# Mutating an antibody against a Caudoviricetes virion protein

The target was a virion protein from unclassified Caudoviricetes, or possibly one domain of it.

Target sequence: MSTRLFTVPVVMGDLNRVAERIVRQIVVNSVATLREVTPRDTSWARANWVPNIGAPRTDPLGNYPGRGGHAGPQLQEQDTLATRVLLQYRLNMGAVYISNNVPYIGRLNEGSSGQAPAGFVQSAIARVIQDTIRQFGGRDISRG

Starting antibody Fv, numbered sequentially along each chain: VH: QVQLVQSGAEVKKPGSSVKVSCKASGGSLHRLAISWVRQAPGQGLEWMGGIILLLETINYAQKFQGRVTITADESSAYMELSSLRSEDTAVYYCATRPLWGPPYAFQYWGQGTLVTVSS VL: DIQMTQSPSTLSASVGDRVTITCRASQNIDDKLAWYQQKPGKAPNLLIYKASNLQTGVPSRFSGSGSGTEFTLTISSLQPDDLATYYCQQDYSPPTFGQGTKVEVK

In silico complex, binder last:
Amino acid sequence: MSTRLFTVPVVMGDLNRVAERIVRQIVVNSVATLREVTPRDTSWARANWVPNIGAPRTDPLGNYPGRGGHAGPQLQEQDTLATRVLLQYRLNMGAVYISNNVPYIGRLNEGSSGQAPAGFVQSAIARVIQDTIRQFGGRDISRG
Amino acid sequence: QVQLVQSGAEVKKPGSSVKVSCKASGGSLHRLAISWVRQAPGQGLEWMGGIILLLETINYAQKFQGRVTITADESSAYMELSSLRSEDTAVYYCATRPLWGPPYAFQYWGQGTLVTVSS
Amino acid sequence: DIQMTQSPSTLSASVGDRVTITCRASQNIDDKLAWYQQKPGKAPNLLIYKASNLQTGVPSRFSGSGSGTEFTLTISSLQPDDLATYYCQQDYSPPTFGQGTKVEVK
């Protein structure tokens, strides 16, 4: 049982790490960009861009804090959940879904707030794709 | 609410190395992107490199490639600069980029570490 | 590397004056620009991110504008506490800073 001097598993291991880094970068860029461009009234909607492995989430984080309230705890929970997703993520776990389950998110994306135009979600995703491609053009993918 | 506390000032001879530490409090480094920025006396700011533990990425400015090494654990980041010259005399800052917040700015800065290189 | 050029290098102004500092990028950086204030012996302090967004806790007399290659930091009414050196910084590529603008009292 000699050690193989060249192995396809070693090459596949390096490619898997590159692919996982790309997914992690997309998740970071998506959550950060969507959080930034979402109307900031009570911050509840912007605190609810939450990644999940294998399926989208179905419930929002916390409850609407009310007029004059603030979603500070939900922003912290969002950060914790997103960090945990990236720590756990491996290529063989399937897709990562980013969802927002705040009841009025659809109306916000139709332009119901003066803080963001209609289609701001689609515009944010277009920027994320451009930024991710640019960032990976300069990365050292051989660090393994 | 992140605080960055750096190691103390150092005096070094040319040709030696220096290792500056940056301890984060109020959060795990897994939620931060840490950069190193230096400022020579009377001069502007110069980015040296950075590390993002969660993304497993390290980037160096081309000027420092080969002389700088950036590492981190869960609570602290480290920057080591080798083959020191007198022009490396500067204040060295660690600074964060928010991982899940606005992606375009250094929001939190350490107090700075003066490194003096003299013969 | 993207070069960031600030003007002026030094600016003398009186308390109450409107102060304008400009920053030019060597290529399009979209809105990926930040402004910092630095006082002697202190670390830089973030003022503006994403070209025009005011950082929490920064007085409303500070504002930022611009996109692409030309950006402006404005102080609507200069206060004694605003005497400092100001830096712009791009984050479109590996970060680079402008050379700084020192604001002094006449």

All structures and binding changes here were predicted by a model, and none was measured.

## The light chain's third loop

The first variant put leucine in place of light-chain Pro94, and predicted affinity stayed about that of the parent, meaning the best design so far. Neither residue made steady contact with the target, so the leucine probably had nothing to engage. The proline was kept.

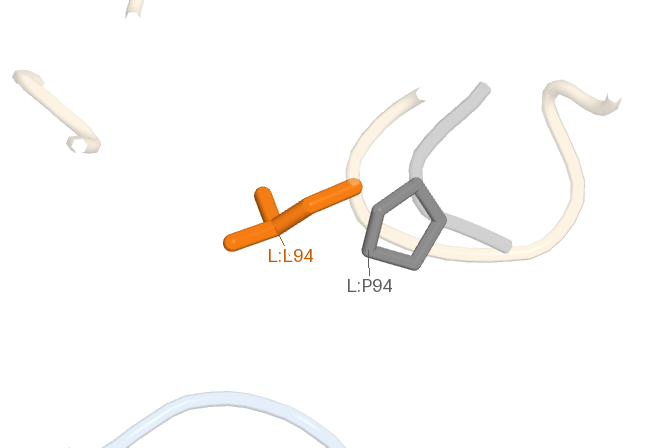
Leucine in place of light-chain Pro94, with the old side chain gray and the new one orange; target residues, blue in other close-ups, are too distant to appear. Only one of the repeated predictions is pictured each time, with dashes for its possible hydrogen bonds; the text follows the consensus of the predictions, so the two can differ.

## The heavy chain's first and second loops

With tyrosine in place of heavy-chain Leu55, predicted affinity stood level with the parent's. Leucine had rested against target Arg24. Tyrosine also reached Gln25 and Val28 and made a backbone hydrogen bond to Arg21, but heavy-chain Arg31 lost touch with target Thr80, as did heavy-chain Leu54 with Thr83. The gains and losses may have cancelled, and the mutation was set aside.

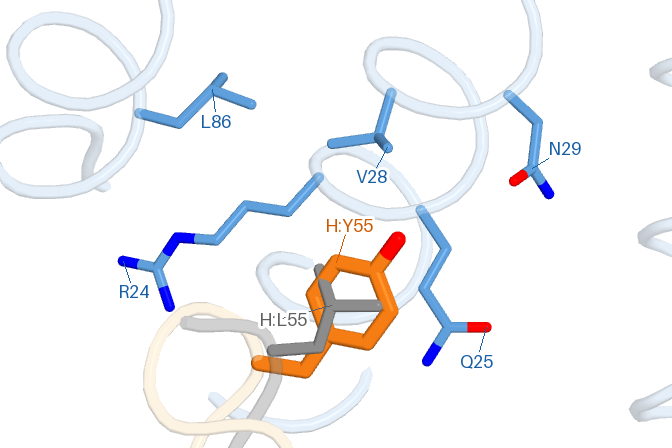
Tyrosine in place of heavy-chain Leu55, near target Arg24, Gln25 and Val28.

Given phenylalanine in place of heavy-chain Arg31, the binder was expected to track the parent closely. Arginine's hydrogen bond to target Thr80 disappeared, while the ring lay against Asp79, Thr80 and Thr83. Packing seemed to make up for the polar contact, but no more, so arginine stayed.

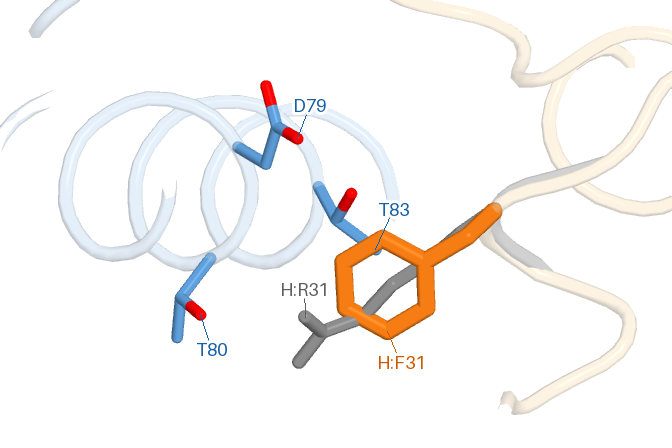
Phenylalanine in place of heavy-chain Arg31, near target Asp79, Thr80 and Thr83.

Histidine in place of heavy-chain Leu54 made the modelled grip far looser. Leucine had nestled against target Thr83, Leu86 and Leu87. Histidine kept only the leucines, and heavy-chain His30 came away from Leu87. A polar ring probably suited this greasy patch poorly.

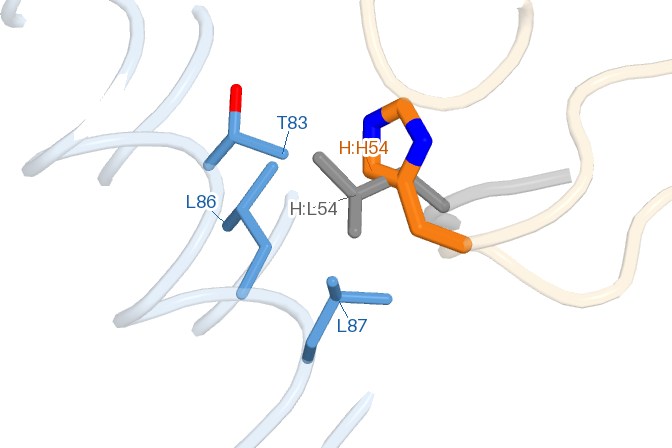
Histidine in place of heavy-chain Leu54, near target Thr83, Leu86 and Leu87.

## The middle of the heavy chain's third loop

Carrying isoleucine in place of heavy-chain Pro102, the modelled complex appeared about as stable as the parent. Proline only grazed target Glu36 and isoleucine found no lasting partner, suggesting that little was at stake here. The parent was unchanged.

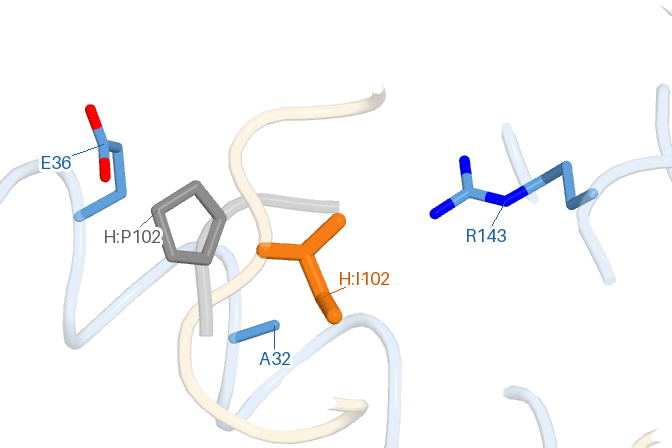
Isoleucine in place of heavy-chain Pro102, near target Ala32, Glu36 and Arg143.

Valine in place of heavy-chain Trp100 sharply diminished predicted affinity. Tryptophan had bridged helical stretches of the target, touching Val27, Val28 and Val31 on one side and Asp79, Ala82, Thr83 and Leu86 on the other, with a hydrogen bond to Thr83. The valine variant could not be placed reliably. Although hydrophobic, valine was probably too short to span that space, and its side chain cannot hydrogen-bond.

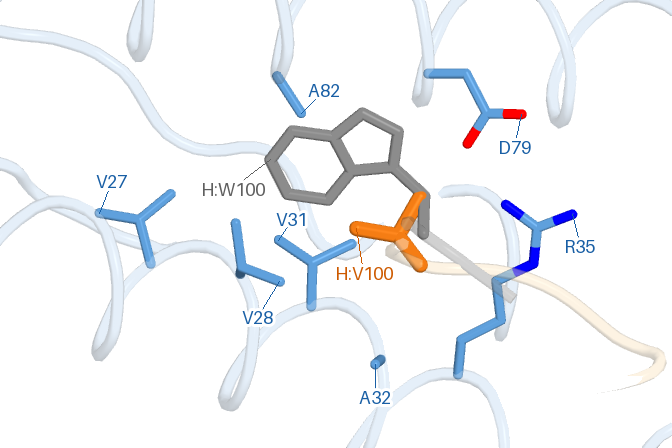
Valine in place of heavy-chain Trp100, near target Val28, Val31, Asp79 and Ala82.

With lysine in place of heavy-chain Trp100, computed affinity fell far below the parent's. Again no trustworthy arrangement emerged. Lysine has more reach than valine, but a thin, charged chain was likely a poor substitute for a broad ring among the target's valines.

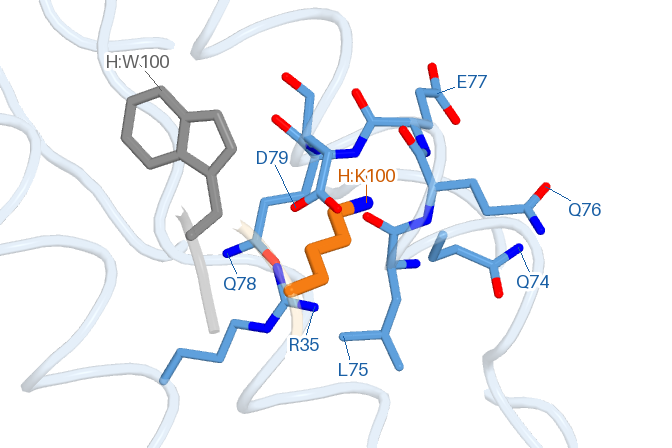
Lysine in place of heavy-chain Trp100, overlaid on the parent's pose, with target Arg35 and Gln74 through Asp79.

## The heavy chain's first loop and target Leu87

With tyrosine in place of heavy-chain His30, the binder was predicted to outbind the parent, and this variant became the new parent. Both rings leaned on target Leu87, so the local contacts did not explain the gain, though tyrosine may suit a hydrophobic neighbour better.

The new contacts arose elsewhere. Heavy-chain Glu56 gained a backbone hydrogen bond to target Arg21 and a salt bridge to Arg24, while light-chain Lys50 paired with target Glu36. The antibody may have settled a little differently.

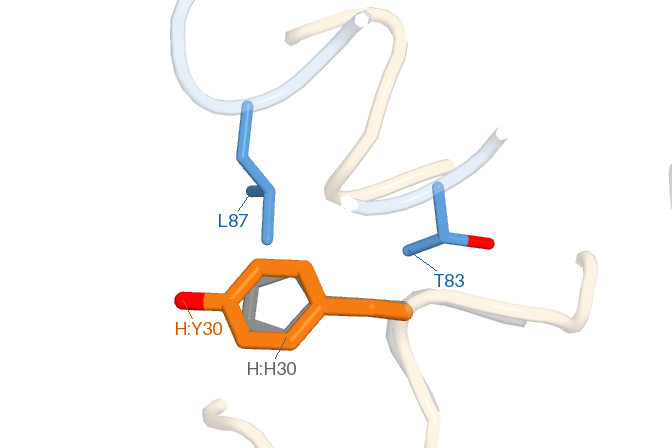
Tyrosine in place of heavy-chain His30, near target Thr83 and Leu87.

## The heavy chain's third loop and the target helices

Phenylalanine in place of heavy-chain Leu99 loosened the predicted grip relative to the new parent. Leucine there only brushed target Val28 and Ala32, whereas phenylalanine pressed against Val28. Closer contact did not account for the loss; perhaps the rigid ring fitted the loop less well.

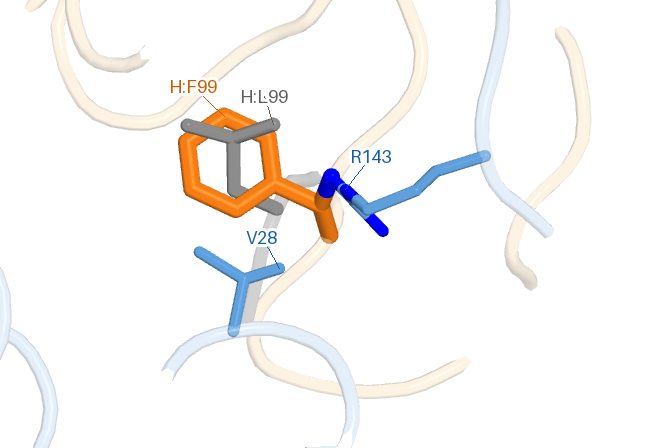
Phenylalanine in place of heavy-chain Leu99, near target Val28 and Arg143.

Carrying tyrosine in place of heavy-chain Trp100, the modelled complex appeared more stable than the parent, and the mutation was carried forward alongside heavy-chain Tyr30. The smaller ring gave up target Val27 and Leu86 but still met Val28, Val31, Asp79 and Ala82. It preserved the backbone hydrogen bond to Arg35 and the hydrogen bond to Thr83, and now bonded to the backbone of Thr83 too. A well-placed hydroxyl on an aromatic ring may have outweighed the lost packing.

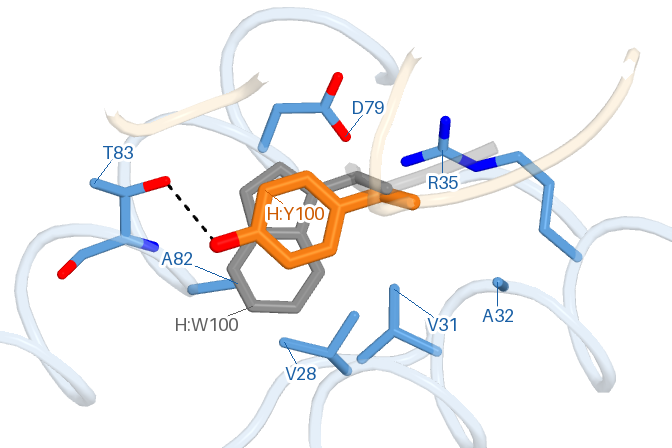
Tyrosine in place of heavy-chain Trp100, near target Val28, Val31, Arg35, Asp79 and Thr83.

Tyrosine in place of heavy-chain Leu99 greatly reduced predicted affinity from that of the updated parent. Leucine had sat lightly by target Val28 and Ala32, and the model found no convincing position for the variant. Together with phenylalanine, this suggested that aromatic rings fitted badly here.

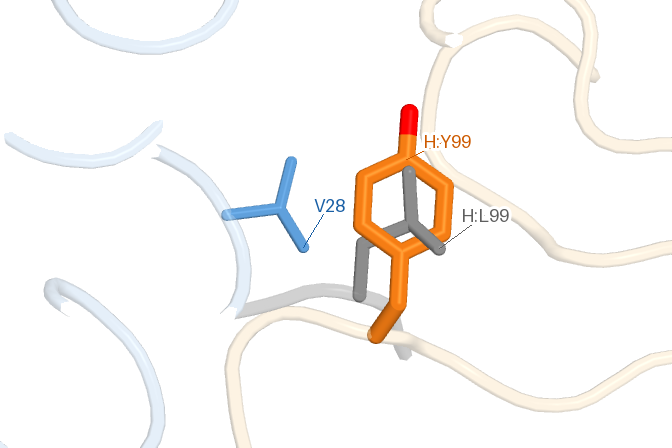
Tyrosine in place of heavy-chain Leu99, near target Val28.

With arginine in place of heavy-chain Tyr100, expected affinity stood far below the parent's. Tyrosine's packing and hydrogen bonds gave way to an uncertain binding mode. Target Asp79 might look like an inviting partner for a positive charge, but arginine, like lysine, apparently could not stand in for an aromatic ring.

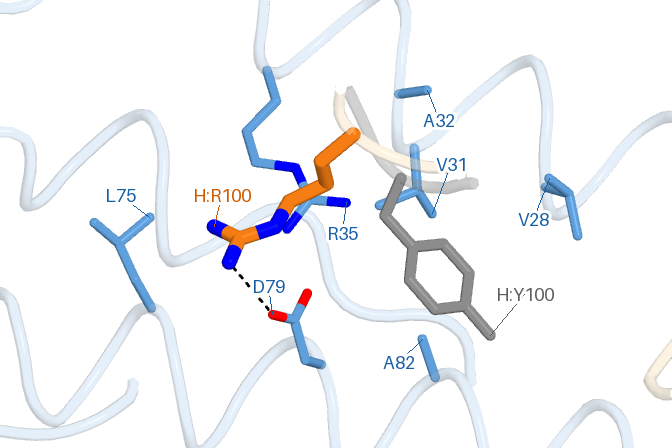
Arginine in place of heavy-chain Tyr100, near target Val28, Val31, Arg35 and Asp79.

Given proline in place of heavy-chain Gly101, the binder was predicted to underperform the parent by a wide margin. Glycine had scarcely touched target Ala32, yet the variant had no dependable placement. Glycine permits backbone angles that proline forbids, so the mutation may have distorted the loop beside heavy-chain Tyr100.

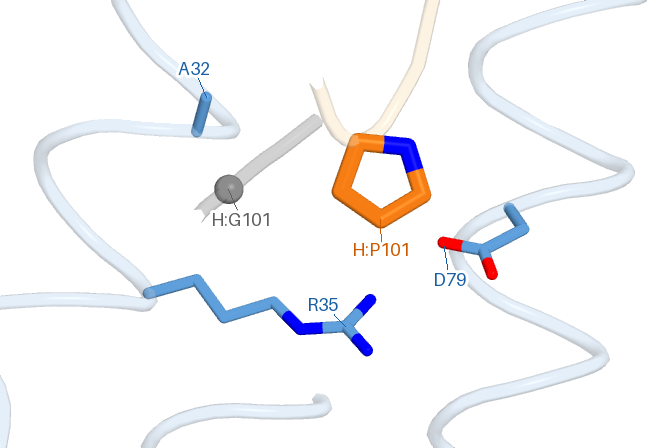
Proline in place of heavy-chain Gly101, near target Ala32, Arg35 and Asp79.

Asparagine in place of heavy-chain Leu99 left the computed grip much looser. Where leucine had skimmed target Val28 and Ala32, asparagine hydrogen-bonded to Gln25, and the antibody shifted. Heavy-chain Tyr100 moved off target Val28 and Val31 and onto Asn29 and Ala32. The new bond seemingly came at the cost of more valuable packing.

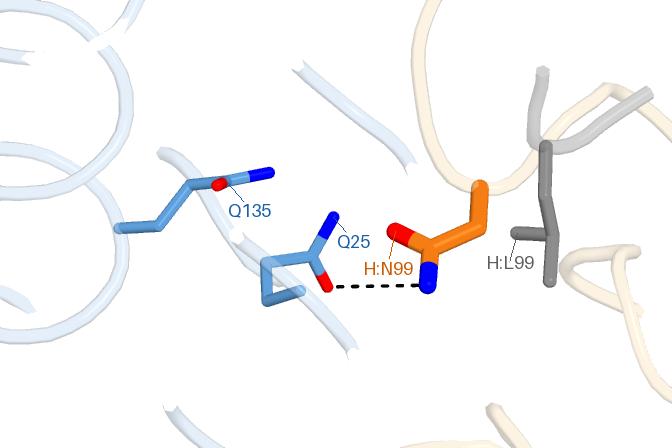
Asparagine in place of heavy-chain Leu99, with the parent overlaid on the new pose, near target Gln25 and Gln135.

Carrying aspartate in place of heavy-chain Tyr100, the modelled complex looked far less stable than the parent. Its geometry was too uncertain for contacts to be read. A short acid probably could not reproduce tyrosine's packing on target Val28 and Val31, and Asp79 may have repelled it.

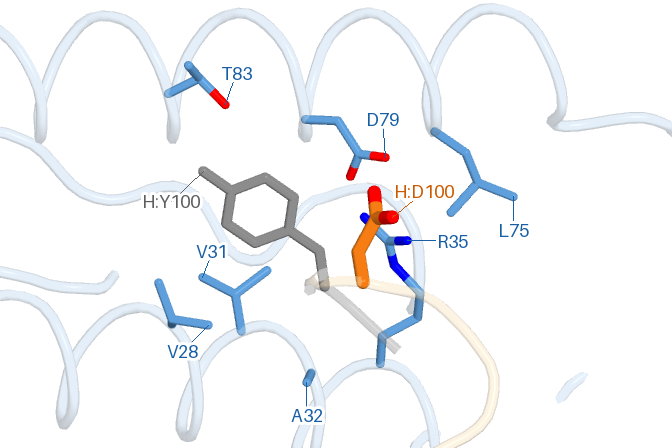
Aspartate in place of heavy-chain Tyr100, overlaid on the parent's pose, near target Val28, Val31, Asp79 and Thr83.

## The heavy chain's first loop and target Asp79

Glutamine in place of heavy-chain Arg31 roughly retained the parent's predicted affinity. By now, arginine formed a salt bridge with target Asp79, hydrogen-bonded to Gln76 and lay along Asp79 and Thr83. Glutamine kept only the packing against Asp79, suggesting that the charge was dispensable. The mutation was not adopted.

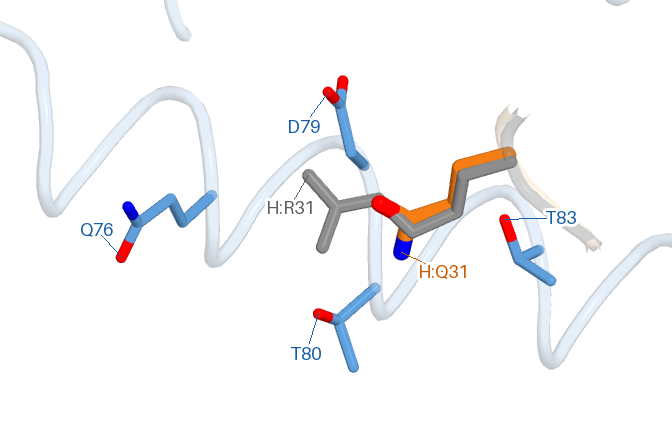
Glutamine in place of heavy-chain Arg31, near target Gln76, Asp79 and Thr83.

With valine in place of heavy-chain Arg31, predicted affinity stood below the parent's. Valine hardly reached target Asp79 and Thr83, and heavy-chain Tyr104 lost its hydrogen bonds to target Glu36 and the Ala32 backbone. Since glutamine and, in an earlier parent, phenylalanine were tolerated, reach probably mattered more than charge.

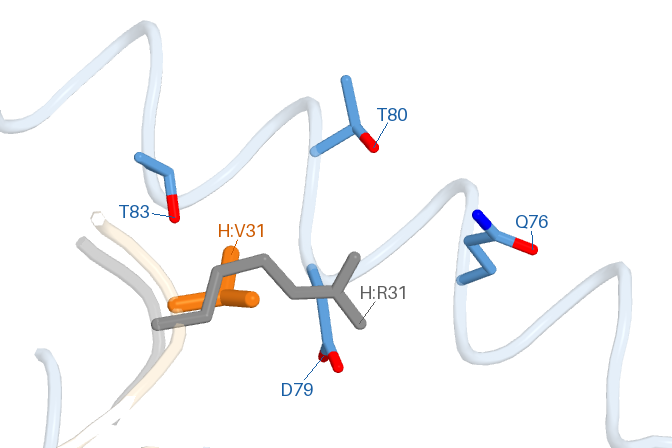
Valine in place of heavy-chain Arg31, near target Gln76, Asp79 and Thr83.

## The whole interface

The best design had tyrosine in place of both heavy-chain His30 and Trp100. It was predicted to bind better than the starting antibody, with moderate confidence in its interface.

Final sequence: VH: QVQLVQSGAEVKKPGSSVKVSCKASGGSLYRLAISWVRQAPGQGLEWMGGIILLLETINYAQKFQGRVTITADESSAYMELSSLRSEDTAVYYCATRPLYGPPYAFQYWGQGTLVTVSS VL: DIQMTQSPSTLSASVGDRVTITCRASQNIDDKLAWYQQKPGKAPNLLIYKASNLQTGVPSRFSGSGSGTEFTLTISSLQPDDLATYYCQQDYSPPTFGQGTKVEVK

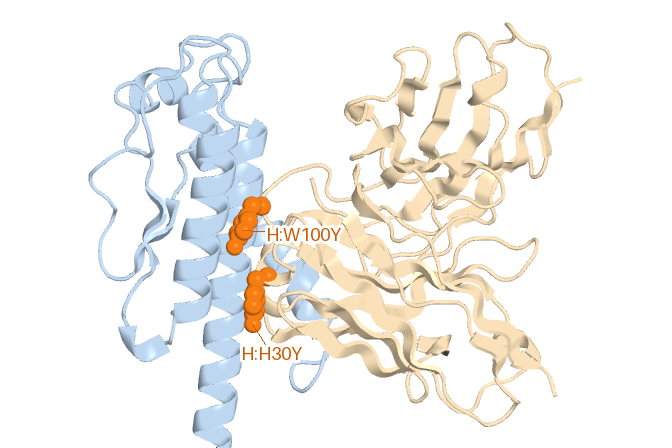
The final complex, with the target pale blue, the antibody pale orange, and the mutated heavy-chain Tyr30 and Tyr100 side chains as orange spheres.

Above all, the predictions favored an aromatic, hydrogen-bonding residue at heavy-chain position 100, preferably tyrosine, between the target's Val28 and Thr83 helices. Elsewhere on the heavy chain, they favored tyrosine at 30 and leucine at 54 against target Leu87, and a side chain at 31 long enough to pack near target Asp79 or Thr83. They also favored keeping heavy-chain Leu99 and Gly101, which touched little but may have positioned the loop.

Around this core, heavy-chain Glu56 paired with target Arg21 and Arg24, and heavy-chain Tyr104 and light-chain Lys50 met target Glu36. Light-chain Lys32 and Tyr92 engaged target Asp131 and Arg134. None of these positions was mutated, so their importance remained untested.

On the heavy chain, the predictions argued against small or charged residues at 100, aromatic rings or asparagine at 99, proline at 101, histidine at 54 and valine at 31.